Interviewer: A loop phenylalanine stands out at this site on a DinB-like domain-containing protein from Flavobacterium.

The target sequence is: MSIQIINQLESALGETVALLSSFNEEQINKIPFEGSWTAAQVGRHLYKSEADIDQLFYAPAQPAGRQPDERAEGLKQILLDYSTKMKSPDFIIPEDMEFDKARLITSLAEANDKMLKAVSGTDLTDIAPLEDGNPLQGSTKLEVVHFITYHTMRHNHQINKIKEIVQ

The starting nanobody is: QVQLQESGGGLVQAGGSLRLSCAASERTSDFHGMGWYRQAPGKEREFVATIFRLGVILYADSVKGRFTISRDNAKNTVYLQMNSLKPEDTAVYYCAAIQYRLGKELLYWGQGTQVTVSS

The predicted pose of the binder on its target:
């Protein structure tokens, strides 16, 4: 169970880097249509959502007292329904600017490496120590892995759509 | 130019409660984390609690279950709810912010607010 989602996480994270790498510097910062993020902005959003998440996995935590993947299917249904529009919380909205491609990809790859190491070295069955009001409050660390996986897959779909437009 | 302003300190009897606030001059979402430290007379400054940007919370063992850190990013404010206070909680409490800059983490400190717990 845990090994399968960890493999999916690694695959989704790798796909993001590969997709962003496939844009040239001008294309990665090109607005595909009015009101849209650029591919670079989607990458920046993913970075802001995931940087330092290794702290969550290493943080002391309490046993769940339930099946550790109980919420995973609900997360999957919500995040992988690409027909649904979603709004990001303010603190992970990307800056309204152009980004340097190499620095963006490097920062994301480094964040991904830290995350994967933490996930692989941690007991994921405990409740993640998250603040009250966090949408993932009450989730196990395993369910956070599921969330990150599906959230990343959703944005990879978005980047693919942007690529079709700006190429 | 980060400025942190604590409030809410005071005198309280043992078993009582206080709530500290820390207002930041910059958006709290721009910091890597924010939290609280305290320094009792004649002792080194010690960690109390931190809330990180993504909402991960850490507590010192001495305060777990009694203190709760929280934040309101719309108000650029971090809070420390202190319940079941003990005389050993008497200290100056400092707000701290961590900012990532030029590849380094920088710590910024508030002026401190006195908390005194009487027997």
């Amino acid at each position: 169970m845990s090994i399968q989602i960890i493999n999916q996480l690694e695959s989704a994270l790798g796909e993001t880097v590969a997709l962003l790498s496939s844009f040239n510097e001008e294309q990665i910062n090109k607005i595909p249509f009015e009101g849209s993020w650029t591919a670079a902005q989607v990458g920046r959003h993913l970075y802001k959502s995931e940087a330092d998440i290794d702290q969550l996995f290493y943080a002391p935590a309490q046993p769940a007292g339930r099946q550790p993947d109980e919420r995973a299917e609900g997360l999957k249904q919500i995040l992988l329904d690409y027909s649904t529009k979603m709004k990001s919380p303010d603190f992970i909205i990307p800056e309204d600017m152009e980004f340097d491609k190499a620095r963006l990809i490097t920062s994301l790859a480094e964040a991904n490496d830290k995350m994967l190491k933490a996930v692989s070295g941690t007991d994921l069955t405990d409740i993640a120590p998250l603040e009250d009001g966090n949408p993932l409050q009450g989730s196990t660390k395993l369910e956070v892995v599921h969330f990150i996986t599906y959230h990343t897959m959703r944005h990879n779909h978005q980047i693919n759509k942007i690529k079709e437009i700006v190429q | 130019q980060v400025q942190l302003q604590e409030s809410g300190g005071g005198l309280v009897q043992a078993g009582g409660s206080l709530r500290l606030s820390c207002a930041a001059s910059e958006r709290t979402s721009d910091f890597h984390g924010m939290g609280w430290y305290r320094q009792a007379p004649g002792k080194e400054r010690e960690f109390v609690a931190t809330i990180f940007r993504l909402g991960v919370i850490l507590y010192a063992d001495s305060v777990k279950g009694r203190f709760t850190i929280s934040r309101d990013n719309a108000k650029n404010t971090v809070y420390l709810q202190m319940n079941s206070l003990k005389p050993e909680d008497t200290a100056v409490y400092y707000c701290a912010a961590i900012q990532y800059r030029l590849g380094k983490e920088l710590l910024y400190w508030g002026q401190g607010t006195q908390v005194t717990v009487s027997s």

How do they meet?

Designer: All structures and outcomes here are computed, not measured. Numbering runs sequentially along each chain, without an antibody scheme. The binder's CDR2 makes most contacts, including backbone hydrogen bonds to target P129 and E131, while CDR1 reaches that phenylalanine, F91.

Interviewer: What does the binder edit V56->I do?

Designer: Binder V56 rests against target L56. The mutant ranks far worse and has no reliable pose, so contacts cannot explain the loss.

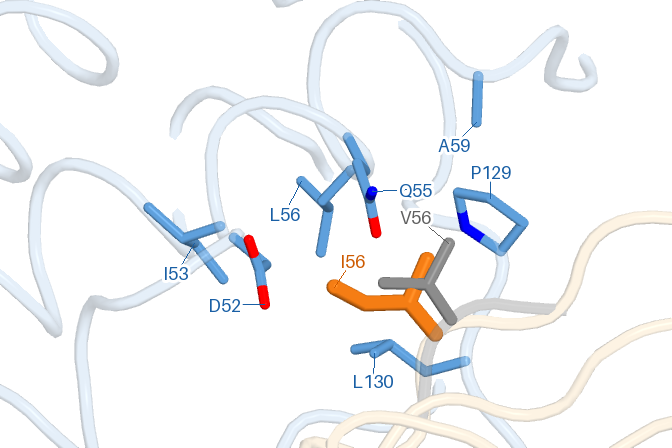
Binder V56->I near target I53 and L56, with the old side chain gray, the new one orange and target residues blue. Throughout, dashed lines are the polar contacts of just the one model drawn; a bond that most other predictions lack is treated as absent in the text.

Interviewer: And H32->K?

Designer: H32 hydrogen-bonds to target D52 and Q55. Lysine comes out ahead in the prediction, giving a new running best. It only grazes those residues, but its positive charge may suit the aspartate.

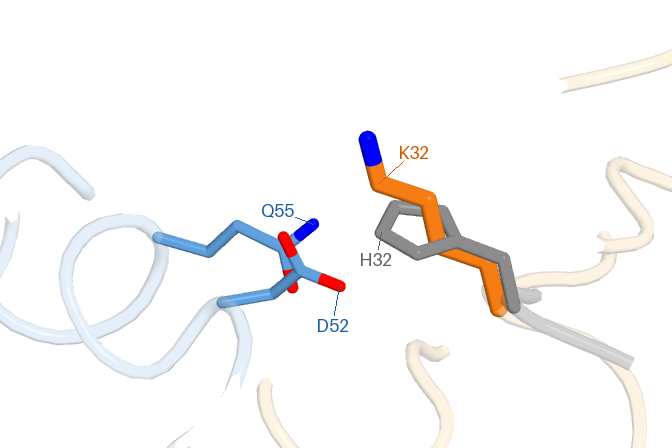
Binder H32->K beside target D52 and Q55.

Interviewer: What about L58->N, where the leucine touches target A59?

Designer: It ranks about the same and is not kept. Asparagine just brushes target P60, suggesting that a hydrophobic side chain is dispensable here.

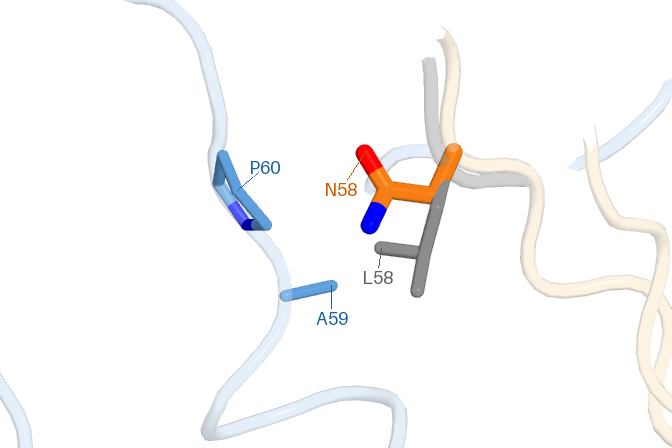
Binder L58->N near target A59 and P60.

Interviewer: Suppose L54->S, V56->I, I57->L and Y100->R come together?

Designer: L54 contacts target I53, F91 and N134, V56 meets target L56, and I57 lies along target P129 and E131. Y100 has no stable partner. The predicted loss is large, with no dependable pose. Removing the hydrophobic bulk of L54 may contribute, but no edit is isolated.

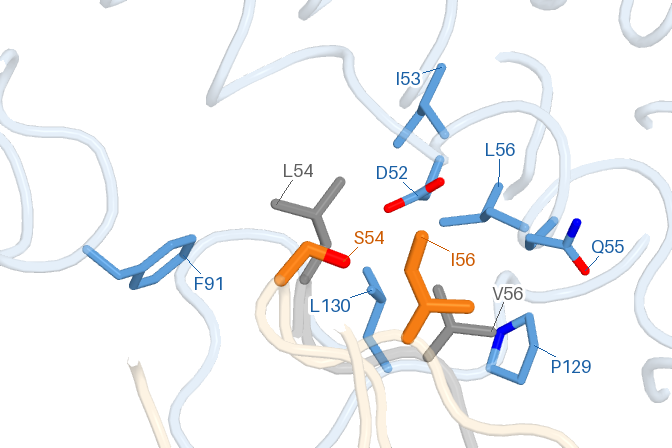
Binder L54->S and V56->I near target I53, L56 and F91.

Interviewer: How about K32->H, V56->I, L58->N and Y100->R?

Designer: K32 grazes target D52 and Q55, V56 and L58 touch target L56 and A59, and Y100 is unengaged. This mutant ranks worse. Histidine regains its hydrogen bonds, I56 adds target I53, and N58 brushes target P60. R100 forms a salt bridge with target D52 but sits near the positive target K114. That repulsion, or losing the lysine, might outweigh the added contacts.

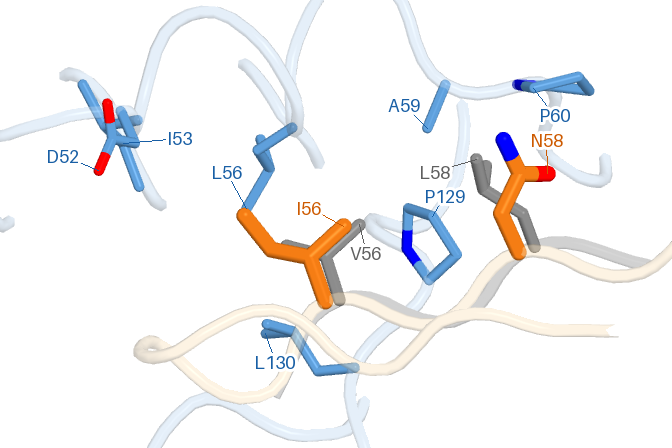
Binder V56->I and L58->N near target I53, L56 and P60.

Interviewer: And just I57->L with Y100->R?

Designer: I57 bonds to the backbone of target P129 and leans on target E131, while Y100 holds nothing steadily. The pair brings a predicted gain and joins K32 in the running best. L57 keeps the backbone bond and lies against target P129, L130 and E131, and R100 pairs with target D52. Either the broader packing or the salt bridge could be responsible.

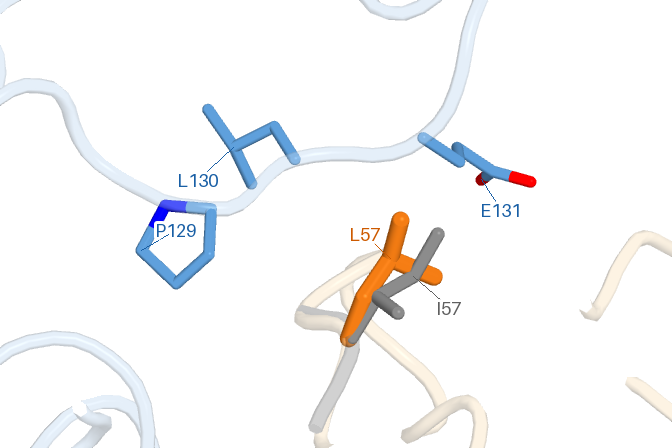
Binder I57->L beside target P129, L130 and E131.

Interviewer: What happens with R53->W and V56->I?

Designer: R53 hydrogen-bonds to the backbone of target K48 and A51, and V56 touches target L56. The mutant comes out far behind in the prediction. I56 adds target I53. Tryptophan gives up the backbone bonds and settles on target F91, which binder L54 no longer touches, so the ring may be displacing a useful neighbor.

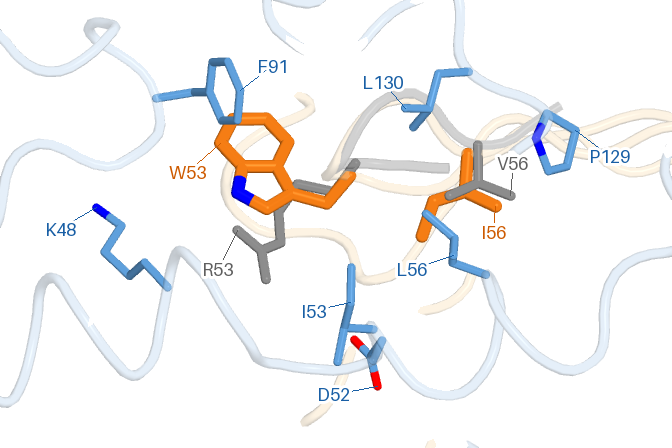
Binder R53->W and V56->I near target K48, L56 and F91.

Interviewer: What if V56->I comes with Q99->E?

Designer: V56 sits on target L56, and Q99 has no lasting contact. The ranking is essentially unchanged, so the running best stays. I56 touches target Q55 and L56, and E99 stays unengaged. Isoleucine is predicted to be tolerated here, so its effect apparently depends on the surrounding sequence.

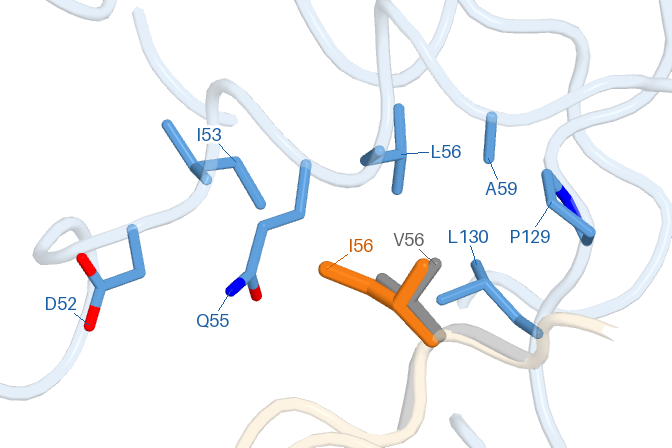
Binder V56->I near target Q55 and L56.

Interviewer: How do F52->S and L57->W fare?

Designer: F52 lies against target Q55, and L57 along target P129 to E131. Together the edits are expected to hurt. Serine hardly reaches Q55. Tryptophan keeps the backbone bond and adds a hydrogen bond to the backbone of target L130, but leaves E131. Lost packing at either position could explain it.

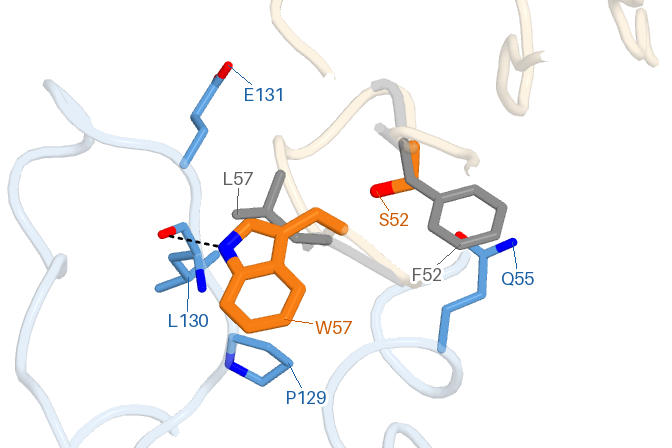
Binder F52->S and L57->W near target Q55, P129, L130 and E131.

Interviewer: And R53->G alone, at the arginine that bonds to target K48 and A51?

Designer: It ranks worse. Glycine makes only glancing contact with target F91. With no side chain, it cannot reach those backbone oxygens, which probably accounts for the loss.

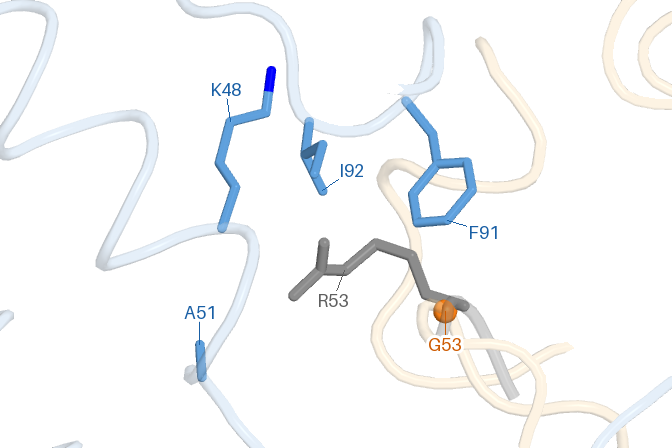
Binder R53->G near target K48, A51 and F91.

Interviewer: Binder L54 nestles among target S49, I53 and F91. What does L54->T do?

Designer: It is predicted to be severely damaging. Threonine retains the backbone hydrogen bond to target N134, but packs against target I53 alone, and binder L57 loses its packing against target P129. A shorter, more polar side chain seems unable to fill this space.

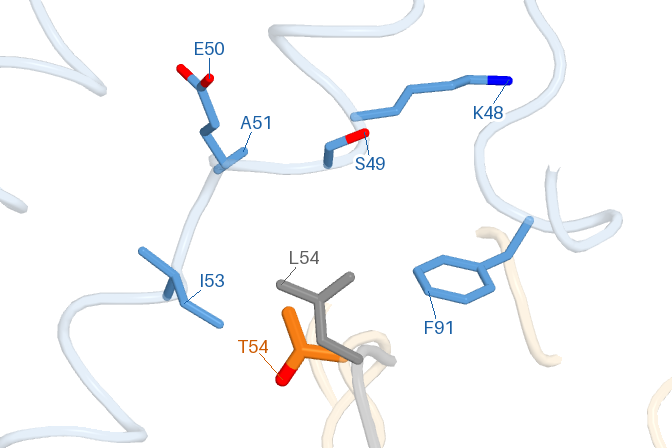
Binder L54->T among target S49, I53 and F91.

Interviewer: What about V56->L, at the valine facing target L56?

Designer: That is a large predicted loss. The new leucine touches more of the target, namely Q55, L56, A59 and P129, yet binder L57 stops packing against P129. Leucine branches farther from the backbone than valine or isoleucine and may crowd its neighbor.

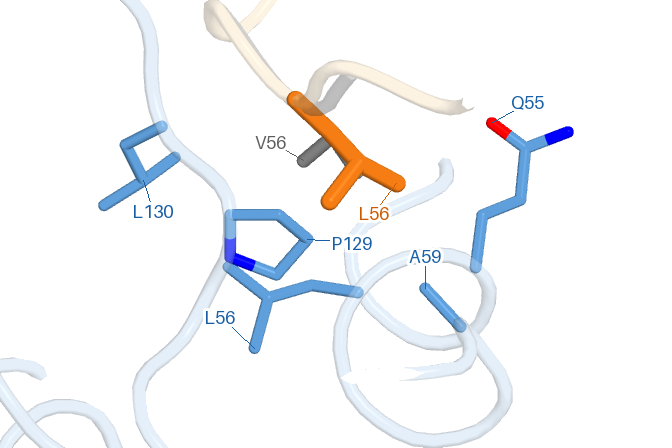
Binder V56->L near target Q55, L56, A59 and P129.

Interviewer: Suppose S29->L, V56->I, L58->N and Q99->E are combined?

Designer: In the running best, S29 touches target F91, V56 target L56 and L58 target P60, while Q99 has no regular partner. The mutant ranks better, and all four edits carry forward. L29 rests on target F91, I56 spans target I53, Q55 and L56, N58 meets target A59, and E99 remains free. Binder R27 gains a salt bridge to target D90, while R53 loses its bond to target A51 but packs against target K48. Leucine on an aromatic ring is a plausible cause, though no mutant isolates it.

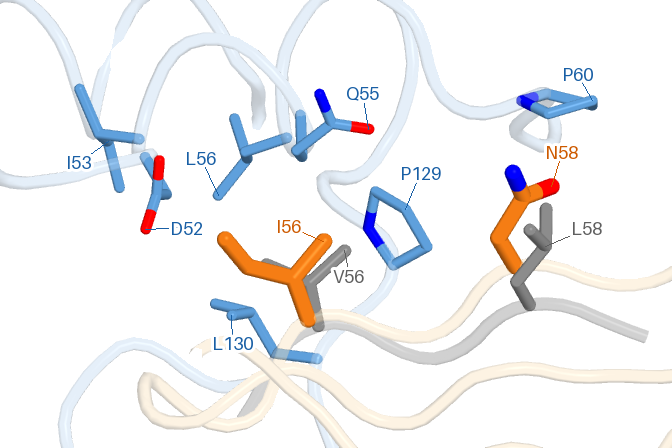
Binder V56->I and L58->N near target I53, Q55, L56 and P60.

Interviewer: What of G55->R, I56->W, N58->V and R100->V?

Designer: G55 shares a backbone hydrogen bond with target E131, I56 covers target I53, Q55 and L56, N58 touches target A59, and R100 pairs with target D52. The mutant falls far behind in the prediction and cannot be placed reliably. Crowding in CDR2 and the missing salt bridge are both possible causes.

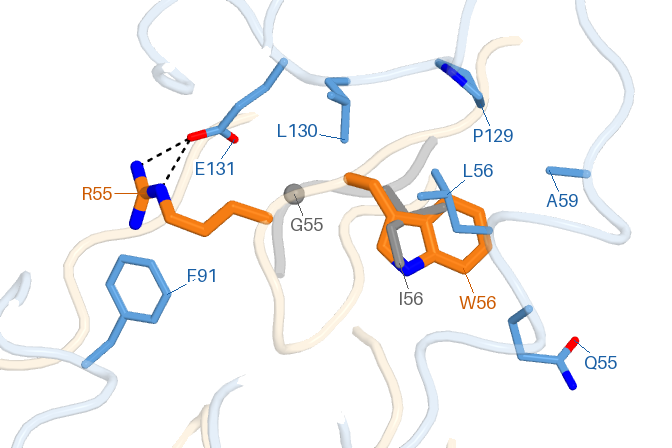
Binder G55->R and I56->W near target L56, P129 and E131.

Interviewer: And R53->F, L54->Y, I56->F and L57->Q?

Designer: The old residues cover much of the target's site, including K48, I53, L56, F91 and P129 to E131. This set ranks far worse, with no trustworthy pose. Three aromatic rings may not fit, but the blame cannot be divided.

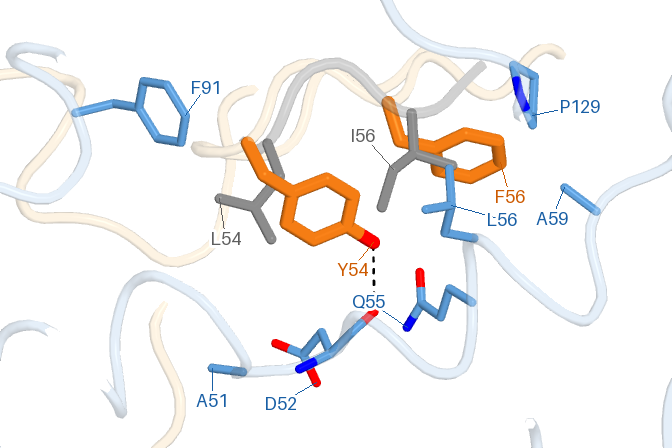
Binder L54->Y and I56->F near target Q55, L56 and F91.

Interviewer: Which design is best overall?

Designer: The one carrying S29->L, H32->K, V56->I, I57->L, L58->N, Q99->E and Y100->R. It ranks far better than the start, with a confidently predicted interface.

Its sequence is: QVQLQESGGGLVQAGGSLRLSCAASERTLDFKGMGWYRQAPGKEREFVATIFRLGILNYADSVKGRFTISRDNAKNTVYLQMNSLKPEDTAVYYCAAIERRLGKELLYWGQGTQVTVSS

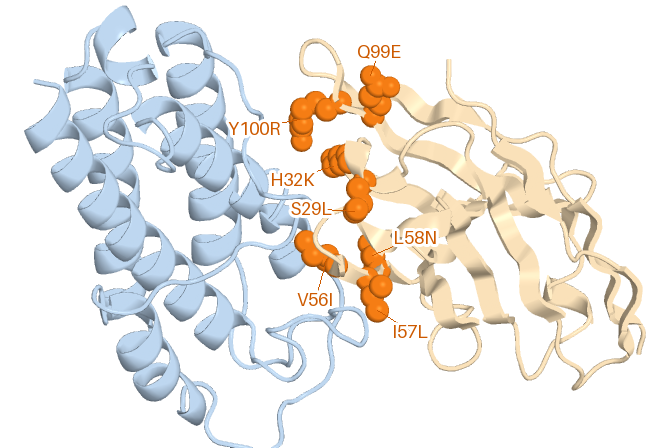
The final complex, with the target pale blue, the binder pale orange and side chains that differ from the start as orange spheres.

Interviewer: So what does this target want from a binder?

Designer: The predictions favor a closely fitted CDR2: phenylalanine at 52, arginine at 53 to reach the target backbone, leucine at 54 and 57 for packing, and glycine at 55 against target E131. Position 56 suits valine or, in some backgrounds, isoleucine, while 58 accepts a polar residue.

Around that core, they favor positive side chains at 32 and 100 near target D52, and leucine at 29 on target F91, though the edits at 29, 57 and 100 appear only in combinations. Binder R27 and R71 add modelled salt bridges to target D90 and E131. The predictions argue against stripping the side chain from 53, shortening 54, placing leucine at 56 or loading CDR2 with extra aromatic rings, even when new contacts appear.